The starting design is an 81-residue minibinder, largely helical, set against a bacterial GIY-YIG domain-containing protein. All structures and binding changes here come from computation, and none is measured in the lab.

Target sequence: MTGFNYYVYILTNKRNTVLYIGITNNLSRRIEEHLLVSTNDFVRKYNLIKLIYVETFTDPLTAITREKEIKGWTRKKKEELINKTNPEWNDLIKSI

Starting binder: MSKKEKKKKLEKLFPKPDFSEKEKKRHRKELVKIAKKYKSQKEYVESLKKDYPFPKEVHDKIEVEAKEIFSGKGKYFEEEQ

Co-folded model of the target and the binder:
Amino acid sequence: MTGFNYYVYILTNKRNTVLYIGITNNLSRRIEEHLLVSTNDFVRKYNLIKLIYVETFTDPLTAITREKEIKGWTRKKKEELINKTNPEWNDLIKSI
Amino acid sequence: MSKKEKKKKLEKLFPKPDFSEKEKKRHRKELVKIAKKYKSQKEYVESLKKDYPFPKEVHDKIEVEAKEIFSGKGKYFEEEQ
């Protein structure tokens, strides 16, 4: 039955010029994969190391639907979402 | 703090949500809306499994919920107070 939390997250580079939308059921492992041993050519090519947004779900279909929705948005709309909770675009990992 | 401890702390920073019934109703309606864009239940499930390589137990849940969505009955089609 219950098993996982599901996370829809946004990564960006140091200059905040490239956005990557991702989904995972293991946020800590996925972040480690992006930062330490990235096999995602896009994430590696653009050095997308800042985690600037996270939404948490307990239902996989809801999380998948949300990830699809956000991916289809314009840059402006993605920025509006990020700015509601993280207007300075701080790296949420470093806030620990 | 070890790297493992930092990873566990990170996961605690983004805890399980506590959605209201109104928000859950909105989620269910959005799920139905998206699912209806696919030609069939089979196409919907196959697409999600291909694009989202989660463990089998997650895919099994997706199949169960998709069956209910495409049935036109149950929780995805009920009005809520």

The binder's first helix lies along target S28, E32 and I96, and the following loop sets F14 among target Y7, L27, V54 and L92. Its second and fourth helices flank the target helix bearing L61, T62 and T65. Between them, a binder loop lays Y52 and F54 over target I23 and I64. Each variant edits the binder and is compared with the parent, the best design so far.

Is the K16→E + F19→K + I69→Y variant predicted to bind better than the parent, worse, or the same?

Prediction: Worse. Binder position 16 lets go of target N5 and T58, and lysine at 19 gives up the aromatic contact with target F57. Y69 only grazes the target, and binder F14 loses its backbone hydrogen bond to target T56. A loosened loop is a plausible cause.

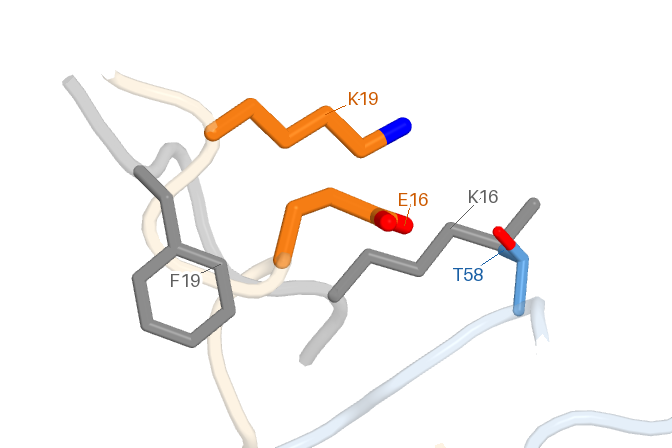
K16→E and F19→K near target T58, with the old binder overlaid on the new pose, old side chains gray, new ones orange and target residues blue. Dashes in these pictures mark polar contacts in a single prediction; the text counts only contacts that most of the models share.

Is K7→M + E11→A + F54→K likely to strengthen binding in the model?

Prediction: No, it probably weakens it greatly. The model cannot place this binder with confidence. In the parent, K7 and E11 lie near target S28, while F54 nestles among target Y6, I23, T24, N25 and I64. Swapping that ring for a charge is the likeliest culprit, though it is not isolated.

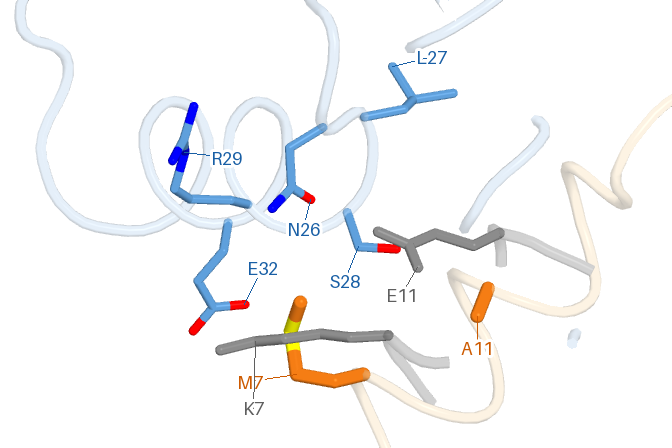
K7→M and E11→A beside target N26, L27, S28, R29 and E32.

Is K3→E + E11→K + H27→R bad news for predicted binding?

Prediction: No, it is neutral news. Binder position 3 leaves target E32, and position 11 loses its faint contacts. R27 trades target T62 for a salt bridge with target E55, but also approaches the positive R66, so attraction and repulsion may cancel.

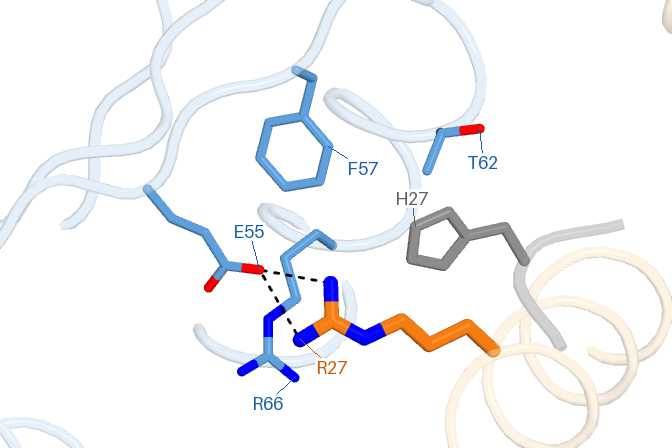
H27→R with target E55, F57, T62 and R66.

Would the K3→T + H27→A + F54→Q variant be expected to bind better or worse than the parent?

Prediction: Far worse. Again no reliable placement emerges. The edits replace side chains that met target E32, T62 and the patch around I23. Binder positions 3 and 27 have already tolerated other changes, which points suspicion at the loss of F54.

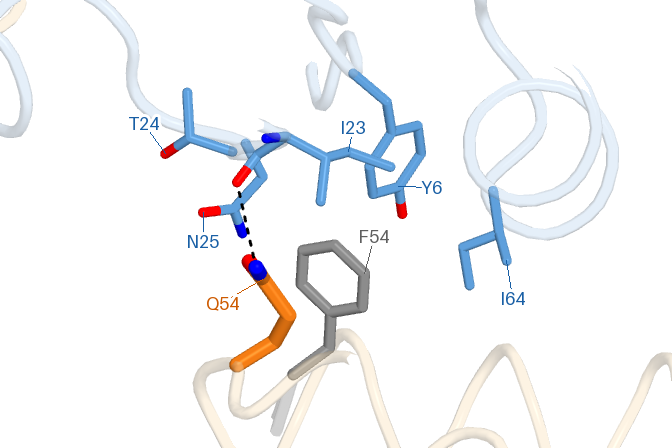
F54→Q with target Y6, I23, T24, N25 and I64.

True or false: relative to the parent, L31→I would favor binding in the model.

Prediction: True. Leucine in the binder's second helix meets only target L61, whereas isoleucine also reaches T62 and T65. Branching closer to the backbone seems to fit this helix face more snugly. The edit stands alone, so it earns the credit, and this variant becomes the parent.

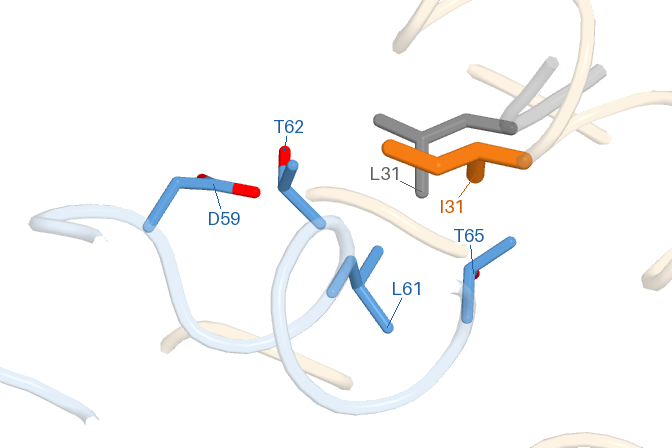
L31→I with target D59, L61, T62 and T65.

Is the I31→L + E46→S + K61→F variant predicted to lose affinity?

Prediction: Yes, modelled affinity is lost. Leucine at binder position 31 drops target T62, and position 46 stays off the interface. F61 adds target T2 and D59 to the lysine's M1 and P60. Undoing the isoleucine could explain the decline.

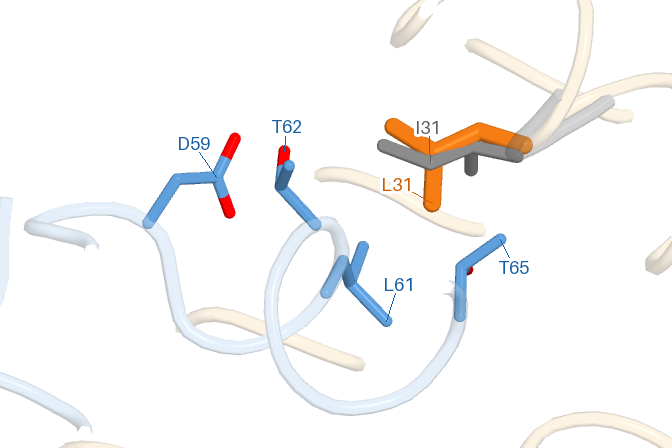
I31→L with target D59, L61, T62 and T65.

Does Y52→E + F54→Q + E57→K leave predicted binding better, worse, or the same?

Prediction: Worse. Binder Y52 had covered target I23, I64, E67 and K68, hydrogen bonding to E67. Glutamate turns instead to target T24 and forms salt bridges with R29 and R30. Q54 only brushes its old patch, and K57 leaves target F4. The new charge pairs apparently cannot replace the aromatic packing.

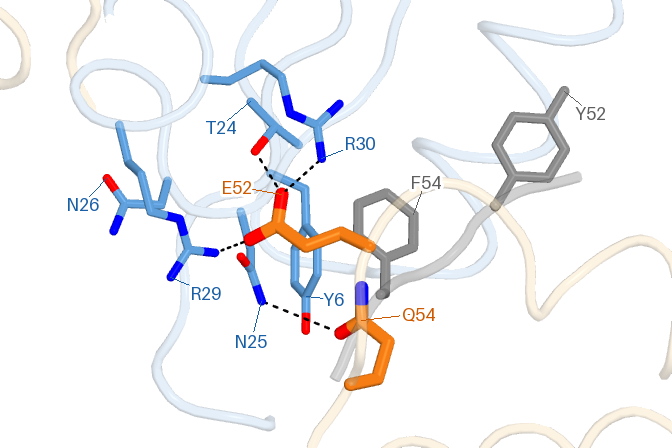
Y52→E and F54→Q with target Y6, T24, N25, N26, R29 and R30, the old binder overlaid on the new pose.

Is K7→R likely to improve computed binding?

Prediction: No, it is probably neutral. Arginine rests more fully against target S28 than lysine does, but the charge is unchanged and the extra contact seems to matter little.

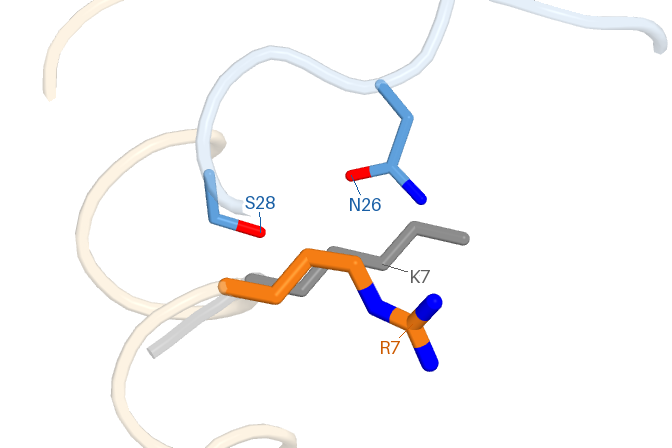
K7→R beside target N26 and S28.

Does E11→K + K16→N + K61→Y spell trouble for predicted binding?

Prediction: No, it makes little difference. Binder Y61 keeps target M1 and P60 and adds a hydrogen bond to D59. N16 hydrogen bonds to target N5 but leaves T58, and K11 makes no lasting contact. The binder's fourth helix also loses contacts with target F4 and L61, perhaps offsetting the gains.

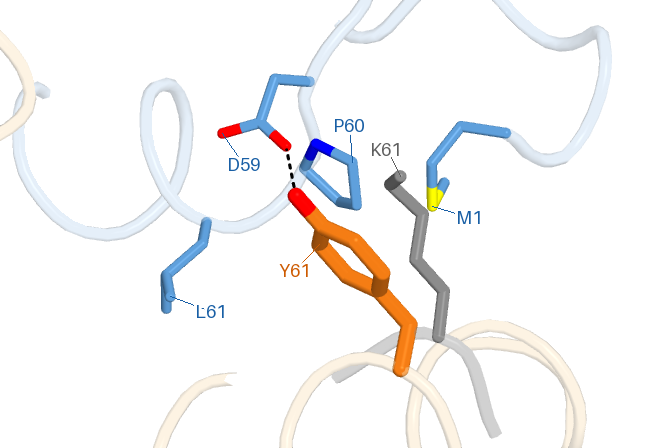
K61→Y with target M1, D59, P60 and L61.

Would L13→K + I34→M + K61→Y be expected to bind better or worse than the parent?

Prediction: Better than the parent. Binder K13 keeps target I96, reaches L92 and hydrogen bonds to S95, as suits a long carbon chain with a polar tip. M34 settles against target T65 and K68, which isoleucine only skimmed. Y61 hydrogen bonds to target D59 and leans on P60 and L61. Tyrosine also appeared in the previous, neutral variant, so it cannot simply take the credit. All three edits carry forward.

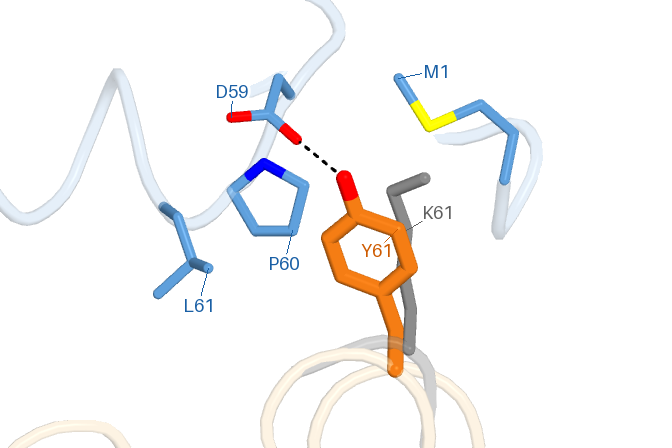
K61→Y with target M1, D59, P60 and L61.

True or false: E65→Q would favor binding in the model.

Prediction: False; modelled binding is essentially unaffected. Both side chains lie against target L61, suggesting that this contact uses their shared carbon stem and has no need of the charge.

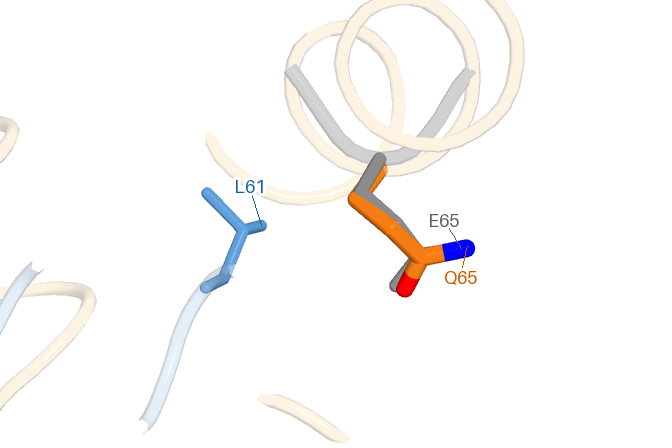
E65→Q beside target L61.

Is E30→T + E65→Y + I69→F predicted to cost affinity?

Prediction: Yes, modelled affinity falls. Binder position 30 still only skims target T65, Y65 keeps target L61, and F69 loses a faint touch on that same leucine. These small changes do not explain the drop.

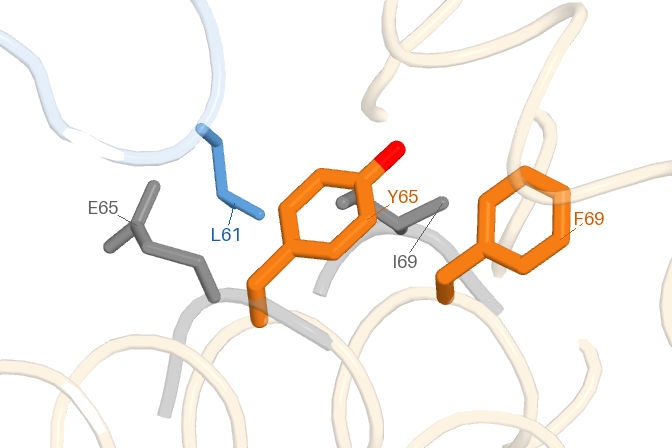
E65→Y and I69→F near target L61.

Is the F14→S + Y38→R + F54→Y variant predicted to be better, worse, or the same?

Prediction: Far worse, and the binder shifts on the target. Serine at 14 abandons the hydrophobic patch of target Y7, L27, V54 and L92, along with the backbone bond to T56. Y54 retains only target N25, and R38 brings positive charge near target K68. With both phenylalanines changed, the blame cannot be divided.

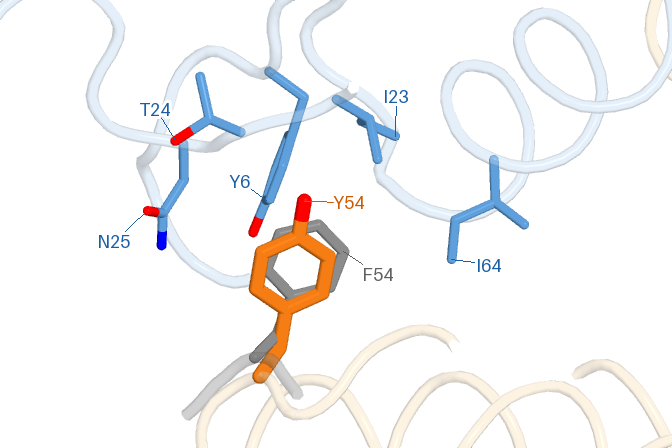
F54→Y with target Y6, I23, T24, N25 and I64.

Is I31→M + Y38→F + E65→A likely to strengthen modelled binding?

Prediction: No, it probably weakens it. Binder M31 still meets target L61 and T62, but F38 loses a light contact with target K68, and the short A65 hardly reaches target L61. Binder P55 and V58 also leave target F4. Several small losses may be adding up.

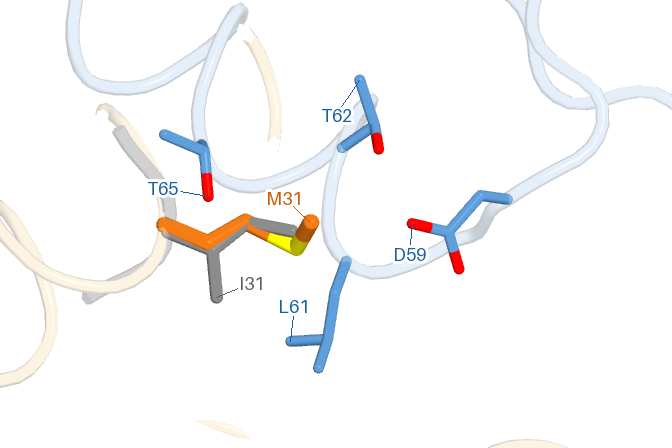
I31→M with target D59, L61, T62 and T65.

Is E30→K + D51→E + E57→Q bad news for predicted binding?

Prediction: No, it is good news: modelled binding rises. Binder K30 forms a salt bridge with target E69, despite the nearby R66. E51 preserves the bridge to target K68, though it nears E67, and Q57 keeps target F4 while releasing T2. The new charge pair is a plausible reason, but it is not isolated. This variant becomes the parent.

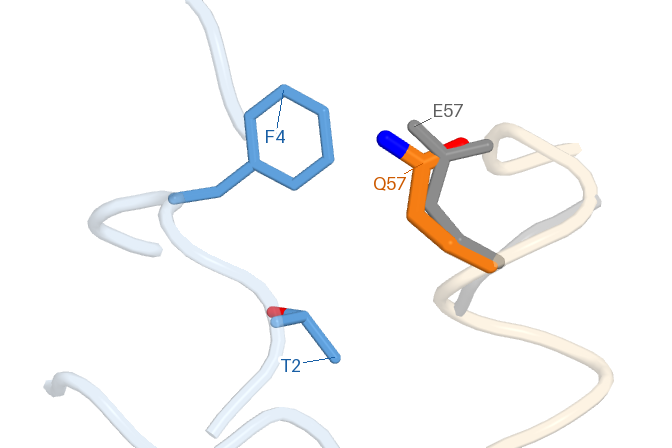
E57→Q with target T2 and F4.

Would K6→R + L10→I + I31→F be expected to bind better or worse than the parent?

Prediction: Worse than the parent. Binder R6 leans more fully on target S28, I10 adds target Y7 and target I31, and F31 adds target T65. The contacts grow, so they do not explain the result. One possibility is that a ring is too bulky at binder position 31.

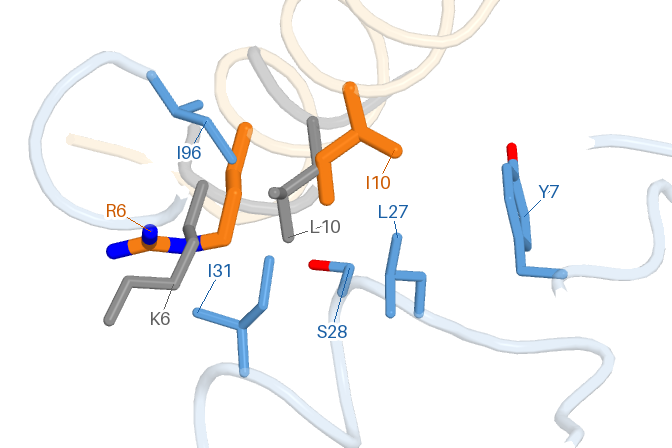
L10→I and K6→R with target Y7, L27, S28, I31 and I96.

True or false: relative to the parent, Y52→V would favor binding in the model.

Prediction: False; it is predicted to disfavor binding. Valine keeps target I23 but loses I64, E67 and K68, including the hydrogen bond to E67. This lone edit suggests that a small hydrophobic group cannot supply tyrosine's reach and polar tip.

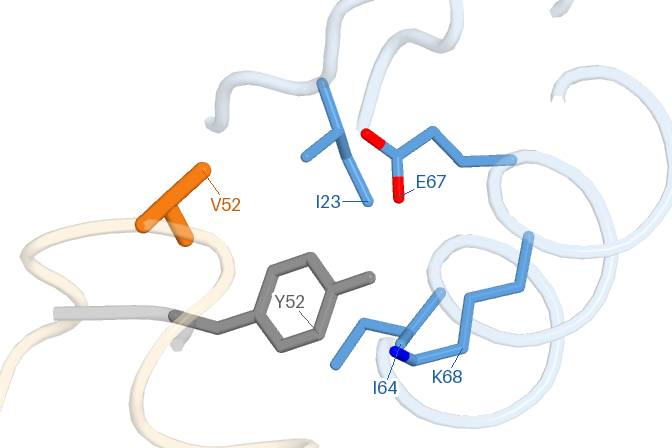
Y52→V with target I23, I64, E67 and K68.

Is the K6→R + I31→V + Y61→W variant predicted to lose affinity?

Prediction: No, modelled affinity is preserved. Binder R6 forms a salt bridge with target E32, and V31, branched like isoleucine, keeps target L61 and T62. W61 covers more surface but gives up the hydrogen bond to target D59, while binder F14 loses its bond to target T56. Gains and losses seem to balance.

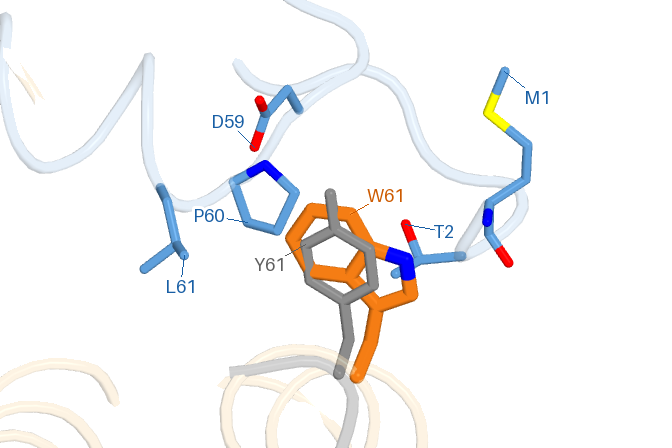
Y61→W with target M1, T2, D59, P60 and L61.

Does K9→S leave predicted binding better, worse, or the same?

Prediction: About the same. Serine loses lysine's contact with target I96, while binder K7 and E11 gain hydrogen bonds to target S28. The lost contact is either minor or compensated, and the parent stays.

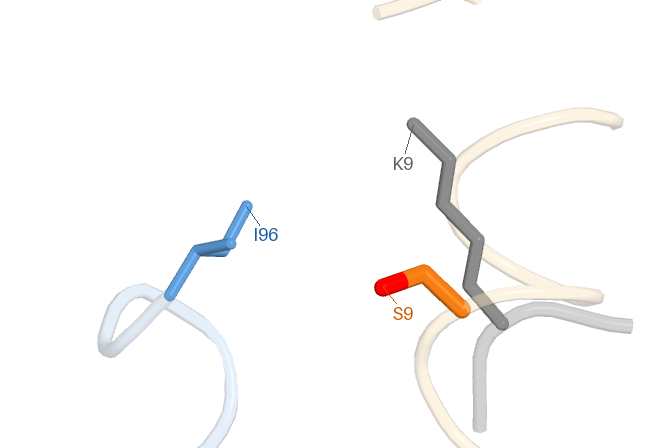
K9→S near target I96.

The best design overall carries L13→K + E30→K + L31→I + I34→M + D51→E + E57→Q + K61→Y. It is predicted to bind far better than the start, with a confidently modelled interface.

Final binder: MSKKEKKKKLEKKFPKPDFSEKEKKRHRKKIVKMAKKYKSQKEYVESLKKEYPFPKQVHDYIEVEAKEIFSGKGKYFEEEQ

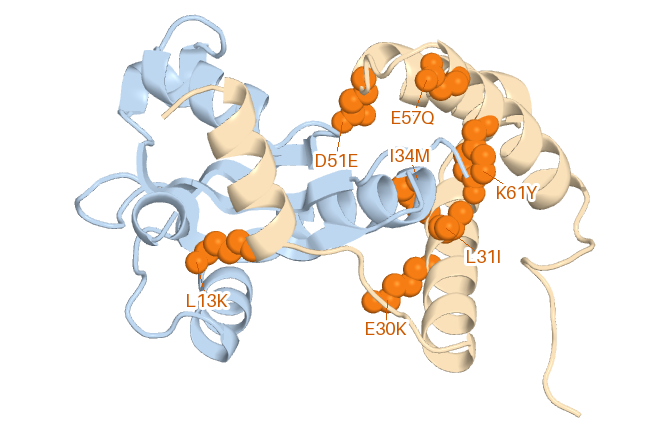
The final complex, with the target pale blue, the binder pale orange and side chains that differ from the start as orange spheres.

The predictions favor keeping the binder's aromatic loop residues: F54 over target Y6, I23 and I64, Y52 reaching target E67, and F14 against target Y7, L27, V54 and L92. The evidence is cleanest for Y52. Every variant that replaces F54 or F14 fares worse, though always with other edits present.

Along the target's L61 helix, the predictions favor a compact hydrophobic residue branched near the backbone at binder position 31, with isoleucine best supported and valine apparently tolerated. Around this core, the favored combination uses long side chains: K13 toward target S95, K30 toward target E69, M34 against target T65 and K68, E51 paired with target K68, and Y61 bonded to target D59. Their individual contributions remain unresolved.

Binder positions 7 and 9 tolerate the swaps tried singly, and position 65 accepts glutamine. The predictions argue against trading the aromatic anchors for small or polar residues, stripping the 16 to 19 loop of its contacts, or assuming that more bulk or another salt bridge will help.